Client: The target is a bacteriophage tail tape measure C-terminal domain-containing protein from Alphaproteobacteria.

Target sequence: MTITPINVPDLINQIKTQATAILGQNIETAQGFSQQQLAAMAQQAETIAGGIASGEIRPSLQQFFLDQLKQSAQNFVRVLVGLSLVTAEQLWNGVVGTLWGALSGATGLHFTPPAWGQ

Starting minibinder: DREEKLEEILEDFRSLMAILRIFLRRFKRYAKGGELKAFFFYWLKNLFDSGRRYIKKQIIEAFEDDDDPEELEEYIEYVDEEFDSEEDELEELR

Predicted starting complex, target first:
């Protein structure tokens, strides 16, 4: 019903909250965590959503930009040290679920979050 | 037909270049801190590289049945020149 533009600080906080719940500790204390990487990833999502919503990103380019965001999410999860495979998959699902949910909310389209193991 | 497919690819190319300029403007606005600047710069550099490969692949695939190397080279050269120009601008902002 409602288009909800991405608010970058809110998106960052949503990701931190999900990650903290999954890890059982504050994500900011996890070895390998980078606030700058998280902020850049959230800003990428906002810009992509804006371009899709405005039509500046043509439908034929949507998957290209989603793949680039997926690579950012992969890097964010893979640099975290000491995660079991189960925890890393849970974190992935939380991170991309949040990002793709925000994209869908900002564009009114449905985007299926990518599966872990890409 | 090939000419219609190439026009669609060129529209995608122009759209991609326009979005890259939006990312460049955001880089300038957000890139006052060193570590954030570095993450944004390398992500954007990779986006340029990946975009270039993506567009060239689409052009090459449009030609695969016709095998006209001079026309193909002209399209590839055009795309490379445009990306080189934008990447020079990105490098100047580093």
């Amino acid at each position: 019903m409602t288009i909800t533009p991405i608010n970058v600080p809110d998106l960052i906080n949503q990701i931190k909250t999900q990650a903290t719940a999954i890890l059982g500790q504050n994500i900011e204390t996890a070895q390998g965590f980078s606030q700058q990487q998280l902020a850049a990833m959230a800003q990428q999502a906002e810009t992509i959503a804006g371009g899709i919503a405005s039509g500046e990103i043509r439908p034929s380019l949507q998957q290209f930009f989603l793949d680039q965001l997926k690579q950012s999410a992969q890097n964010f999860v893979r640099v975290l040290v000491g995660l079991s495979l189960v925890t890393a998959e849970q974190l992935w699902n939380g991170v991309v679920g949040t990002l793709w949910g925000a994209l869908s909310g900002a564009t009114g389209l449905h985007f299926t979050p990518p599966a872990w193991g890409q | 037909d090939r000419e219609e497919k190439l026009e669609e690819i060129l529209e995608d190319f122009r759209s991609l270049m326009a979005i890259l300029r939006i990312f460049l403007r955001r880089f300038k606005r957000y890139a006052k801190g060193g570590e954030l600047k570095a993450f944004f710069f390398y992500w954007l550099k990779n986006l340029f590289d990946s975009g270039r490969r993506y567009i060239k692949k689409q052009i090459i695939e449009a030609f695969e049945d016709d095998d006209d190397p001079e026309e193909l080279e002209e399209y590839i050269e055009y795309v490379d020149e445009e990306f080189d120009s934008e990447e020079d601008e990105l490098e100047e902002l580093r």

Consultant: Every structure and binding outcome here is computed, and none has been measured.

Client: What does Glu35Phe do in the binder's second helix?

Consultant: It is predicted to weaken binding, so the starting sequence remains the working design. Both side chains lie against target Gln36, but the mutant loses the hydrogen bond from binder Trp43 to target Gln44. A greasy ring may be a poor partner for the polar Gln36.

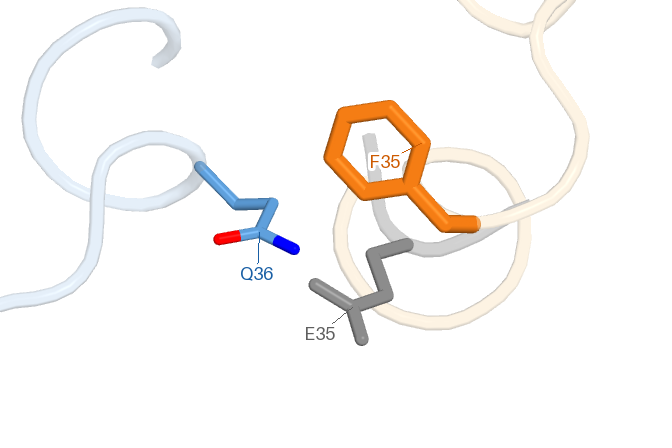
Glu35Phe beside target Gln36, with the old side chain gray, the new one orange and target residues blue. In every panel, a dashed line is a polar contact in that particular model; some don't hold up in repeat predictions, and the text doesn't count them.

Client: And Phe23Leu, in the first helix?

Consultant: It is predicted to be tolerated, without displacing the working design. Leucine keeps the contact with target Thr47 but no longer reaches target Phe65, which suggests that this reach is dispensable.

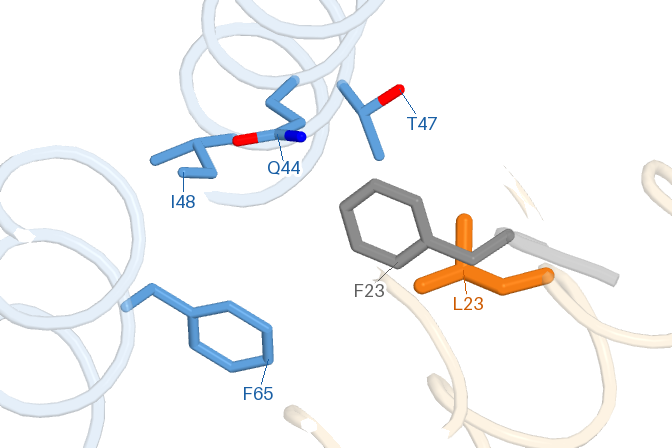
Phe23Leu with target Gln44, Thr47, Ile48 and Phe65.

Client: How does Leu16His fare?

Consultant: It is predicted to be severely damaging and is dropped. Leucine nestles against target Phe64 and Phe65, whereas the mutant has no reliably modelled binding position. That aromatic patch probably cannot satisfy histidine's polar nitrogens.

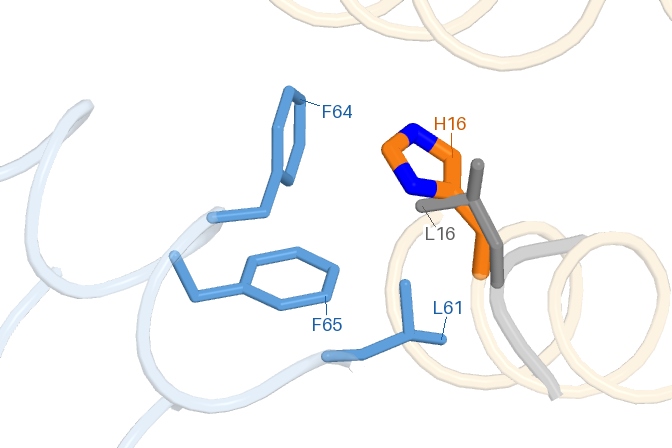
Leu16His with target Leu61, Phe64 and Phe65.

Client: What about reversing a charge with Glu35Lys?

Consultant: Affinity is expected to stay about level, and glutamate stays. Lysine only grazes target Gln36, while elsewhere binder Glu8 gains a salt bridge to target Arg58. The sign of the charge at 35 seems unimportant.

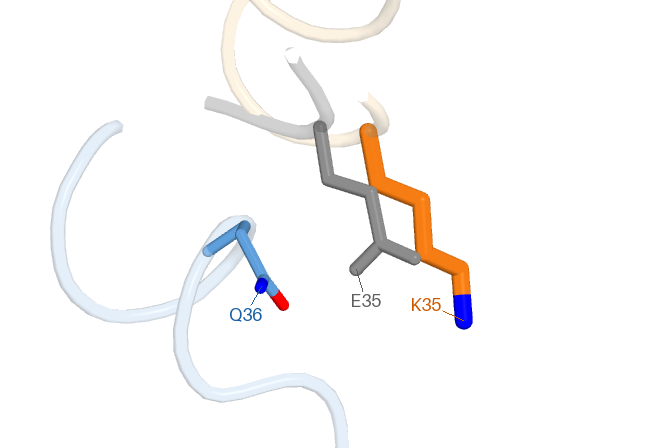
Glu35Lys near target Gln36.

Client: What happens with Ser50Gly in the second helix?

Consultant: This mutant is predicted to bind more weakly and is set aside. Serine rests against target Phe64, which glycine hardly reaches. Removing the side chain probably leaves a gap, and glycine also tends to loosen helices.

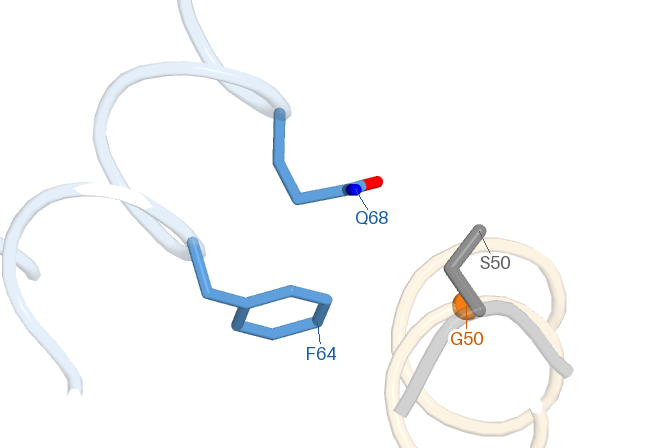
Ser50Gly with target Phe64 and Gln68.

Client: And Leu47Ile, a turn away?

Consultant: The predicted effect is neutral, so leucine remains. Isoleucine still meets target Phe64 and Gln68 but gives up Phe65, so the exact shape of this hydrophobic side chain appears to matter little.

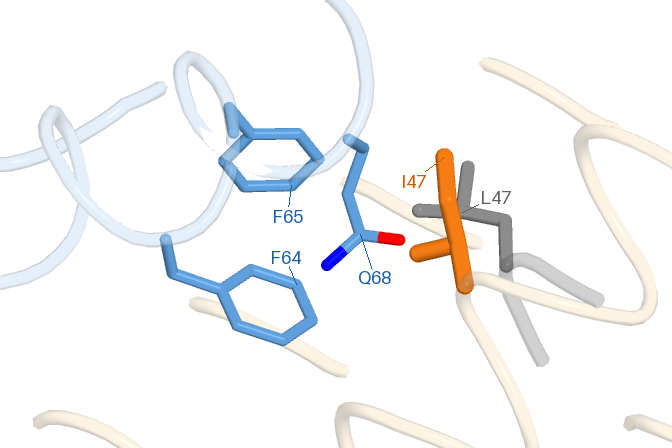
Leu47Ile with target Phe64, Phe65 and Gln68.

Client: What does Glu35Gln give?

Consultant: It is predicted to be tolerated but is not adopted. Glutamine hydrogen-bonds to target Gln36, where glutamate simply rested against it. An exposed bond may add little, since water offers the same.

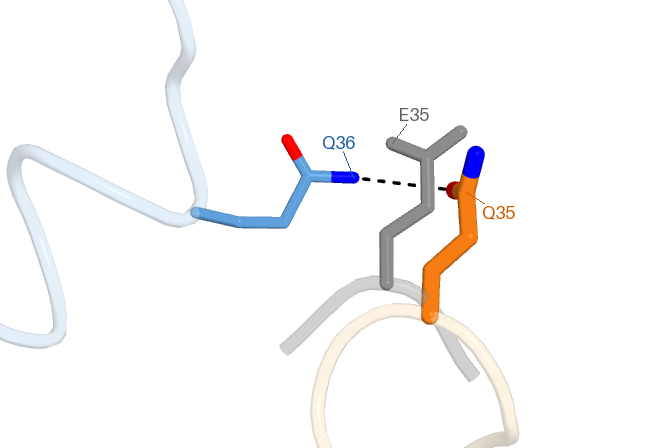
Glu35Gln beside target Gln36.

Client: How about Phe40Tyr in the second helix?

Consultant: It is expected to enhance affinity and joins the working design. Phenylalanine lay against target Gln43, while tyrosine lightly brushes target Gln36, Ala39, Ala40 and Gln43. A hydroxyl may suit these partly polar surroundings, though such faint contacts do not clearly explain the gain.

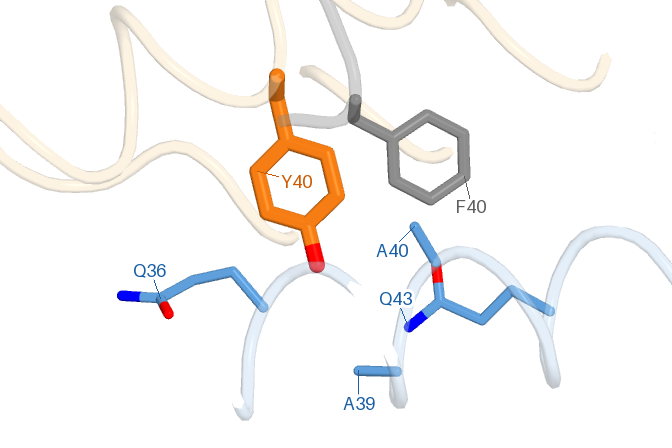
Phe40Tyr with target Gln36, Ala39, Ala40 and Gln43.

Client: With Tyr40 in place, what does Leu36Asp do?

Consultant: It is predicted to stabilize the complex and is carried forward too. In this background the binder's leucine has no consistent partner, whereas aspartate hydrogen-bonds to target Gln36. Trading an idle greasy group for an acceptor plausibly suits the glutamine's amide.

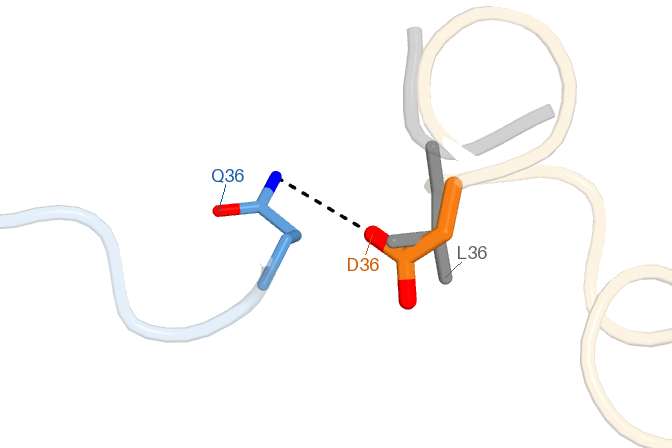
Leu36Asp beside target Gln36.

Client: And Gly51Ala, further along that helix?

Consultant: The mutant is predicted to bind more tightly, so Ala51 joins Tyr40 and Asp36. Glycine scarcely reaches target Phe64, but alanine's methyl group sits against the ring. It probably fills a small gap and steadies the helix.

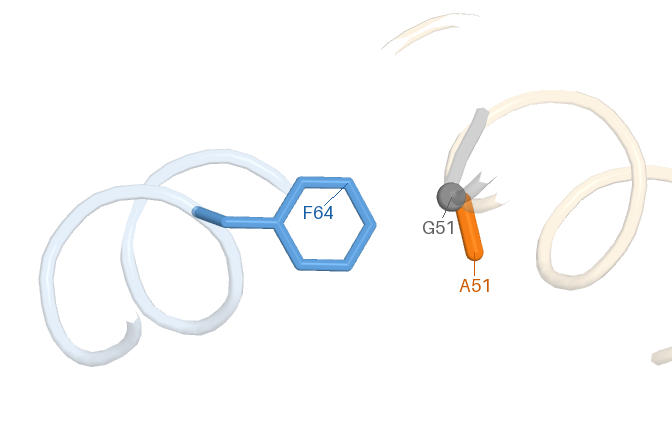
Gly51Ala beside target Phe64.

Client: What does Leu47Ile do in this background?

Consultant: No real change in affinity is expected, and leucine is retained. Isoleucine keeps target Gln68 but loses Phe64, while binder Phe23 picks up target Phe65, perhaps compensating.

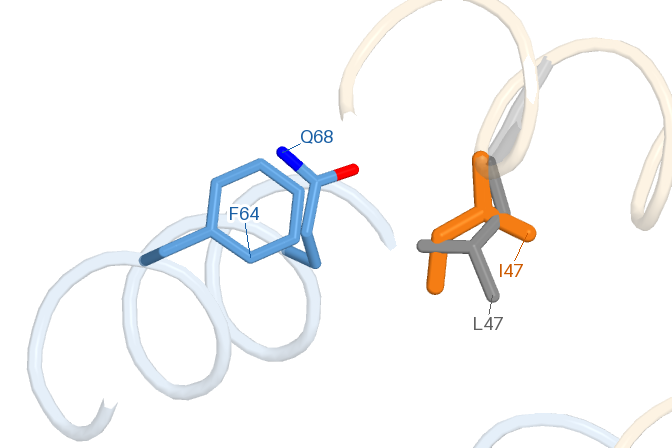
Leu47Ile with target Phe64 and Gln68.

Client: What about Phe39Val in the second helix?

Consultant: It is expected to reduce affinity and is not kept. Valine still touches target Gln36 and Gln37, but binder Phe27 loses target Ala40 and Gln43, and binder Trp43 loses Ala40 despite gaining hydrogen bonds. The large ring may help position its neighbours.

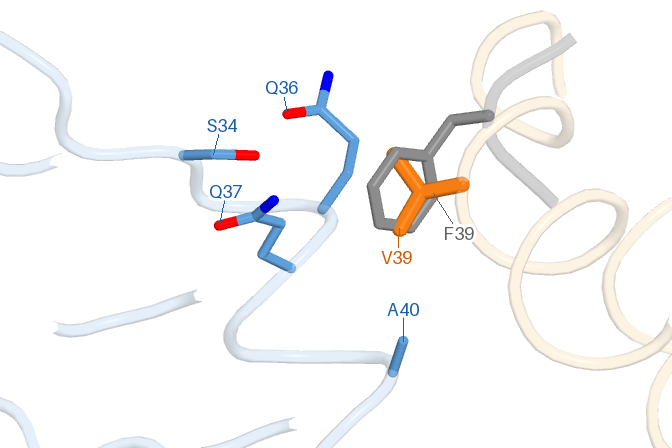
Phe39Val with target Ser34, Gln36, Gln37 and Ala40.

Client: How does Ile22Phe fare in the first helix?

Consultant: It is predicted to destabilize the complex greatly, so isoleucine stays. Either residue contacts target Thr47, but binder Tyr30 loses its hydrogen bond to target Gln43. The ring may be too bulky here, although the contacts hardly account for so large an effect.

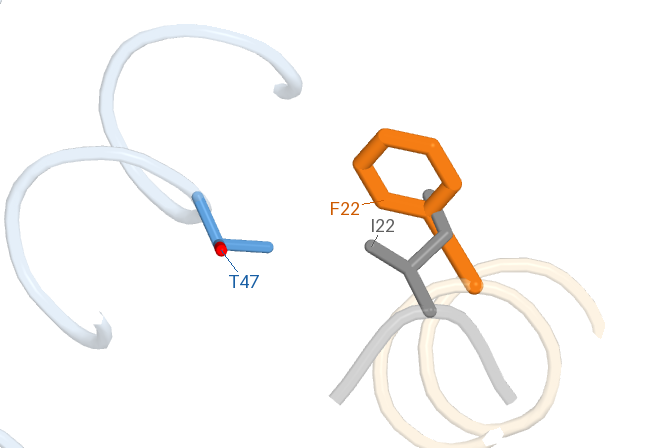
Ile22Phe beside target Thr47.

Client: And Leu47Tyr?

Consultant: It is predicted to be tolerated, leaving the working design unchanged. Tyrosine keeps target Phe64 and Gln68, adds Phe65 and hydrogen-bonds to Gln44. However, binder Tyr54 loses its bond to the backbone of target Ser60, which may cancel the benefit.

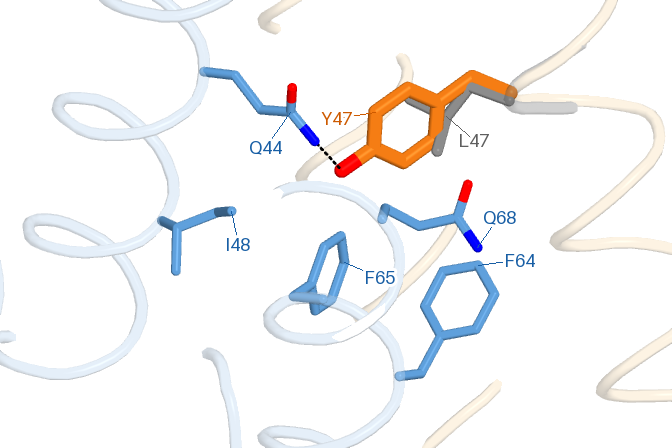
Leu47Tyr with target Gln44, Ile48, Phe64, Phe65 and Gln68.

Client: What comes of Phe27Leu in the first helix?

Consultant: Binding is predicted to be much weaker, and the mutation is discarded. Phenylalanine covers target Ala40 and Gln43, while leucine makes no lasting contact, and binder Tyr30 also lets go of Gln43. The ring's reach appears to hold this region together.

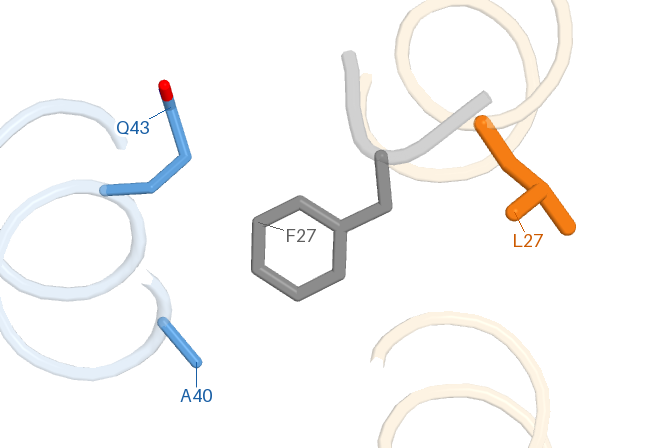
Phe27Leu with target Ala40 and Gln43.

Client: And Phe39Leu?

Consultant: It is expected to reduce affinity sharply, so Phe39 stays. Leucine keeps target Gln36 but loses Gln37, and binder Phe27 again comes away from target Ala40 and Gln43. Neither aliphatic replacement seems to give the support that the ring does.

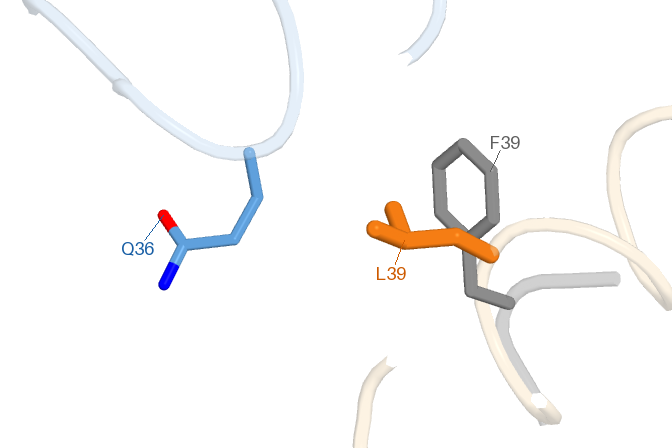
Phe39Leu near target Gln36, with the old binder laid onto the new pose.

Client: What does Tyr40Arg do?

Consultant: It is predicted to be highly damaging and is left out. In the working design, tyrosine lies against target Gln36 and hydrogen-bonds to its backbone. Arginine bonds to target Gln43 instead, while binder Tyr30 loses Gln43 and binder Asp36 loses its bond to Gln36. The flexible, charged side chain probably disrupts this polar network.

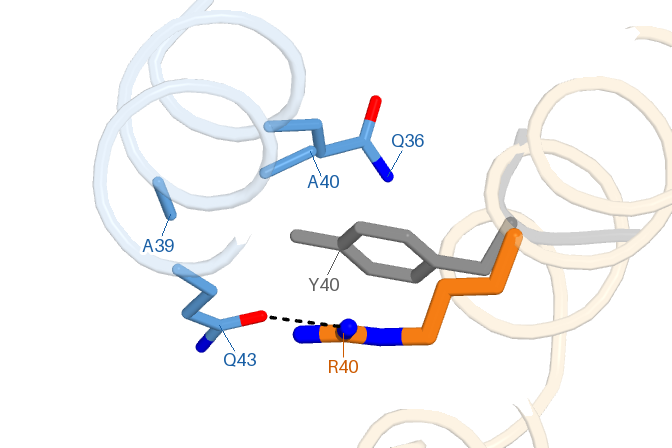
Tyr40Arg with target Gln36, Ala39, Ala40 and Gln43.

Client: How about Arg26Lys in the first helix?

Consultant: The mutant is predicted to bind about equally well, and arginine is retained. Lysine still touches target Gln43 but lacks the salt bridge to Glu46 and the hydrogen bond to Thr47, so those links may contribute little overall.

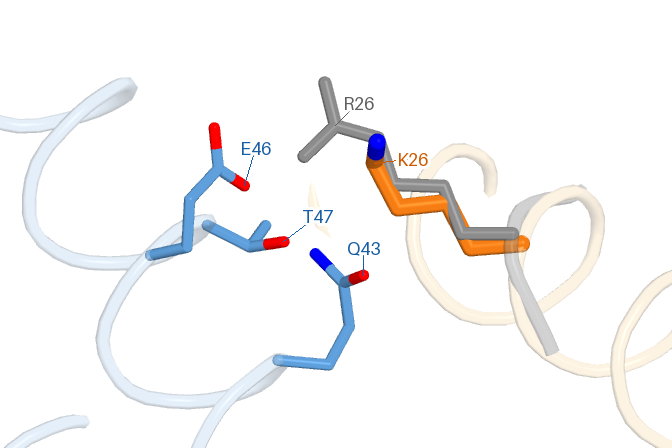
Arg26Lys with target Gln43, Glu46 and Thr47.

Client: Which design comes out best?

Consultant: The one combining Leu36Asp, Phe40Tyr and Gly51Ala. It is predicted to bind far more tightly than the start, with a confidently modelled interface.

Final sequence: DREEKLEEILEDFRSLMAILRIFLRRFKRYAKGGEDKAFYFYWLKNLFDSARRYIKKQIIEAFEDDDDPEELEEYIEYVDEEFDSEEDELEELR

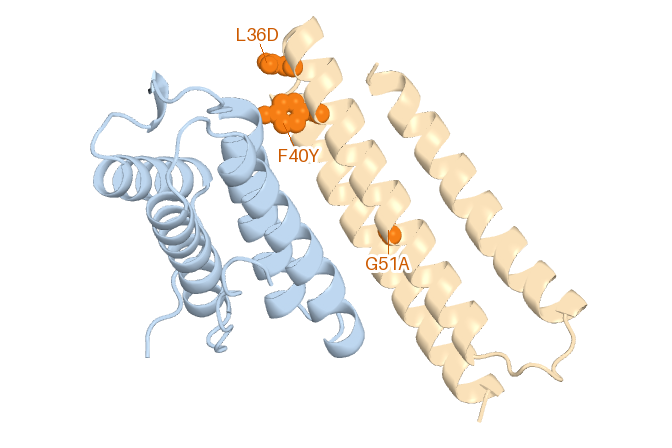
The final complex, with the target pale blue, the binder pale orange and the side chains that differ from the start as orange spheres.

Client: So what does this target want from a binder?

Consultant: The predictions favor nonpolar cover for target Phe64 and Phe65, with leucine at binder position 16, alanine at 51 and serine over glycine at 50. Along the target's glutamine-rich helix, they favor aromatic rings at binder positions 27 and 39, tyrosine at 40, aspartate at 36 and isoleucine over phenylalanine at 22. Binder Tyr30's bond to target Gln43 looks worth preserving, since it disappears in several of the poorest mutants.

Binder positions 23, 26 and 47 accept the alternatives tried, and 35 accepts polar residues. The predictions argue against histidine at 16, phenylalanine at 35, arginine at 40, glycine beside target Phe64, and smaller aliphatic side chains at 27 or 39.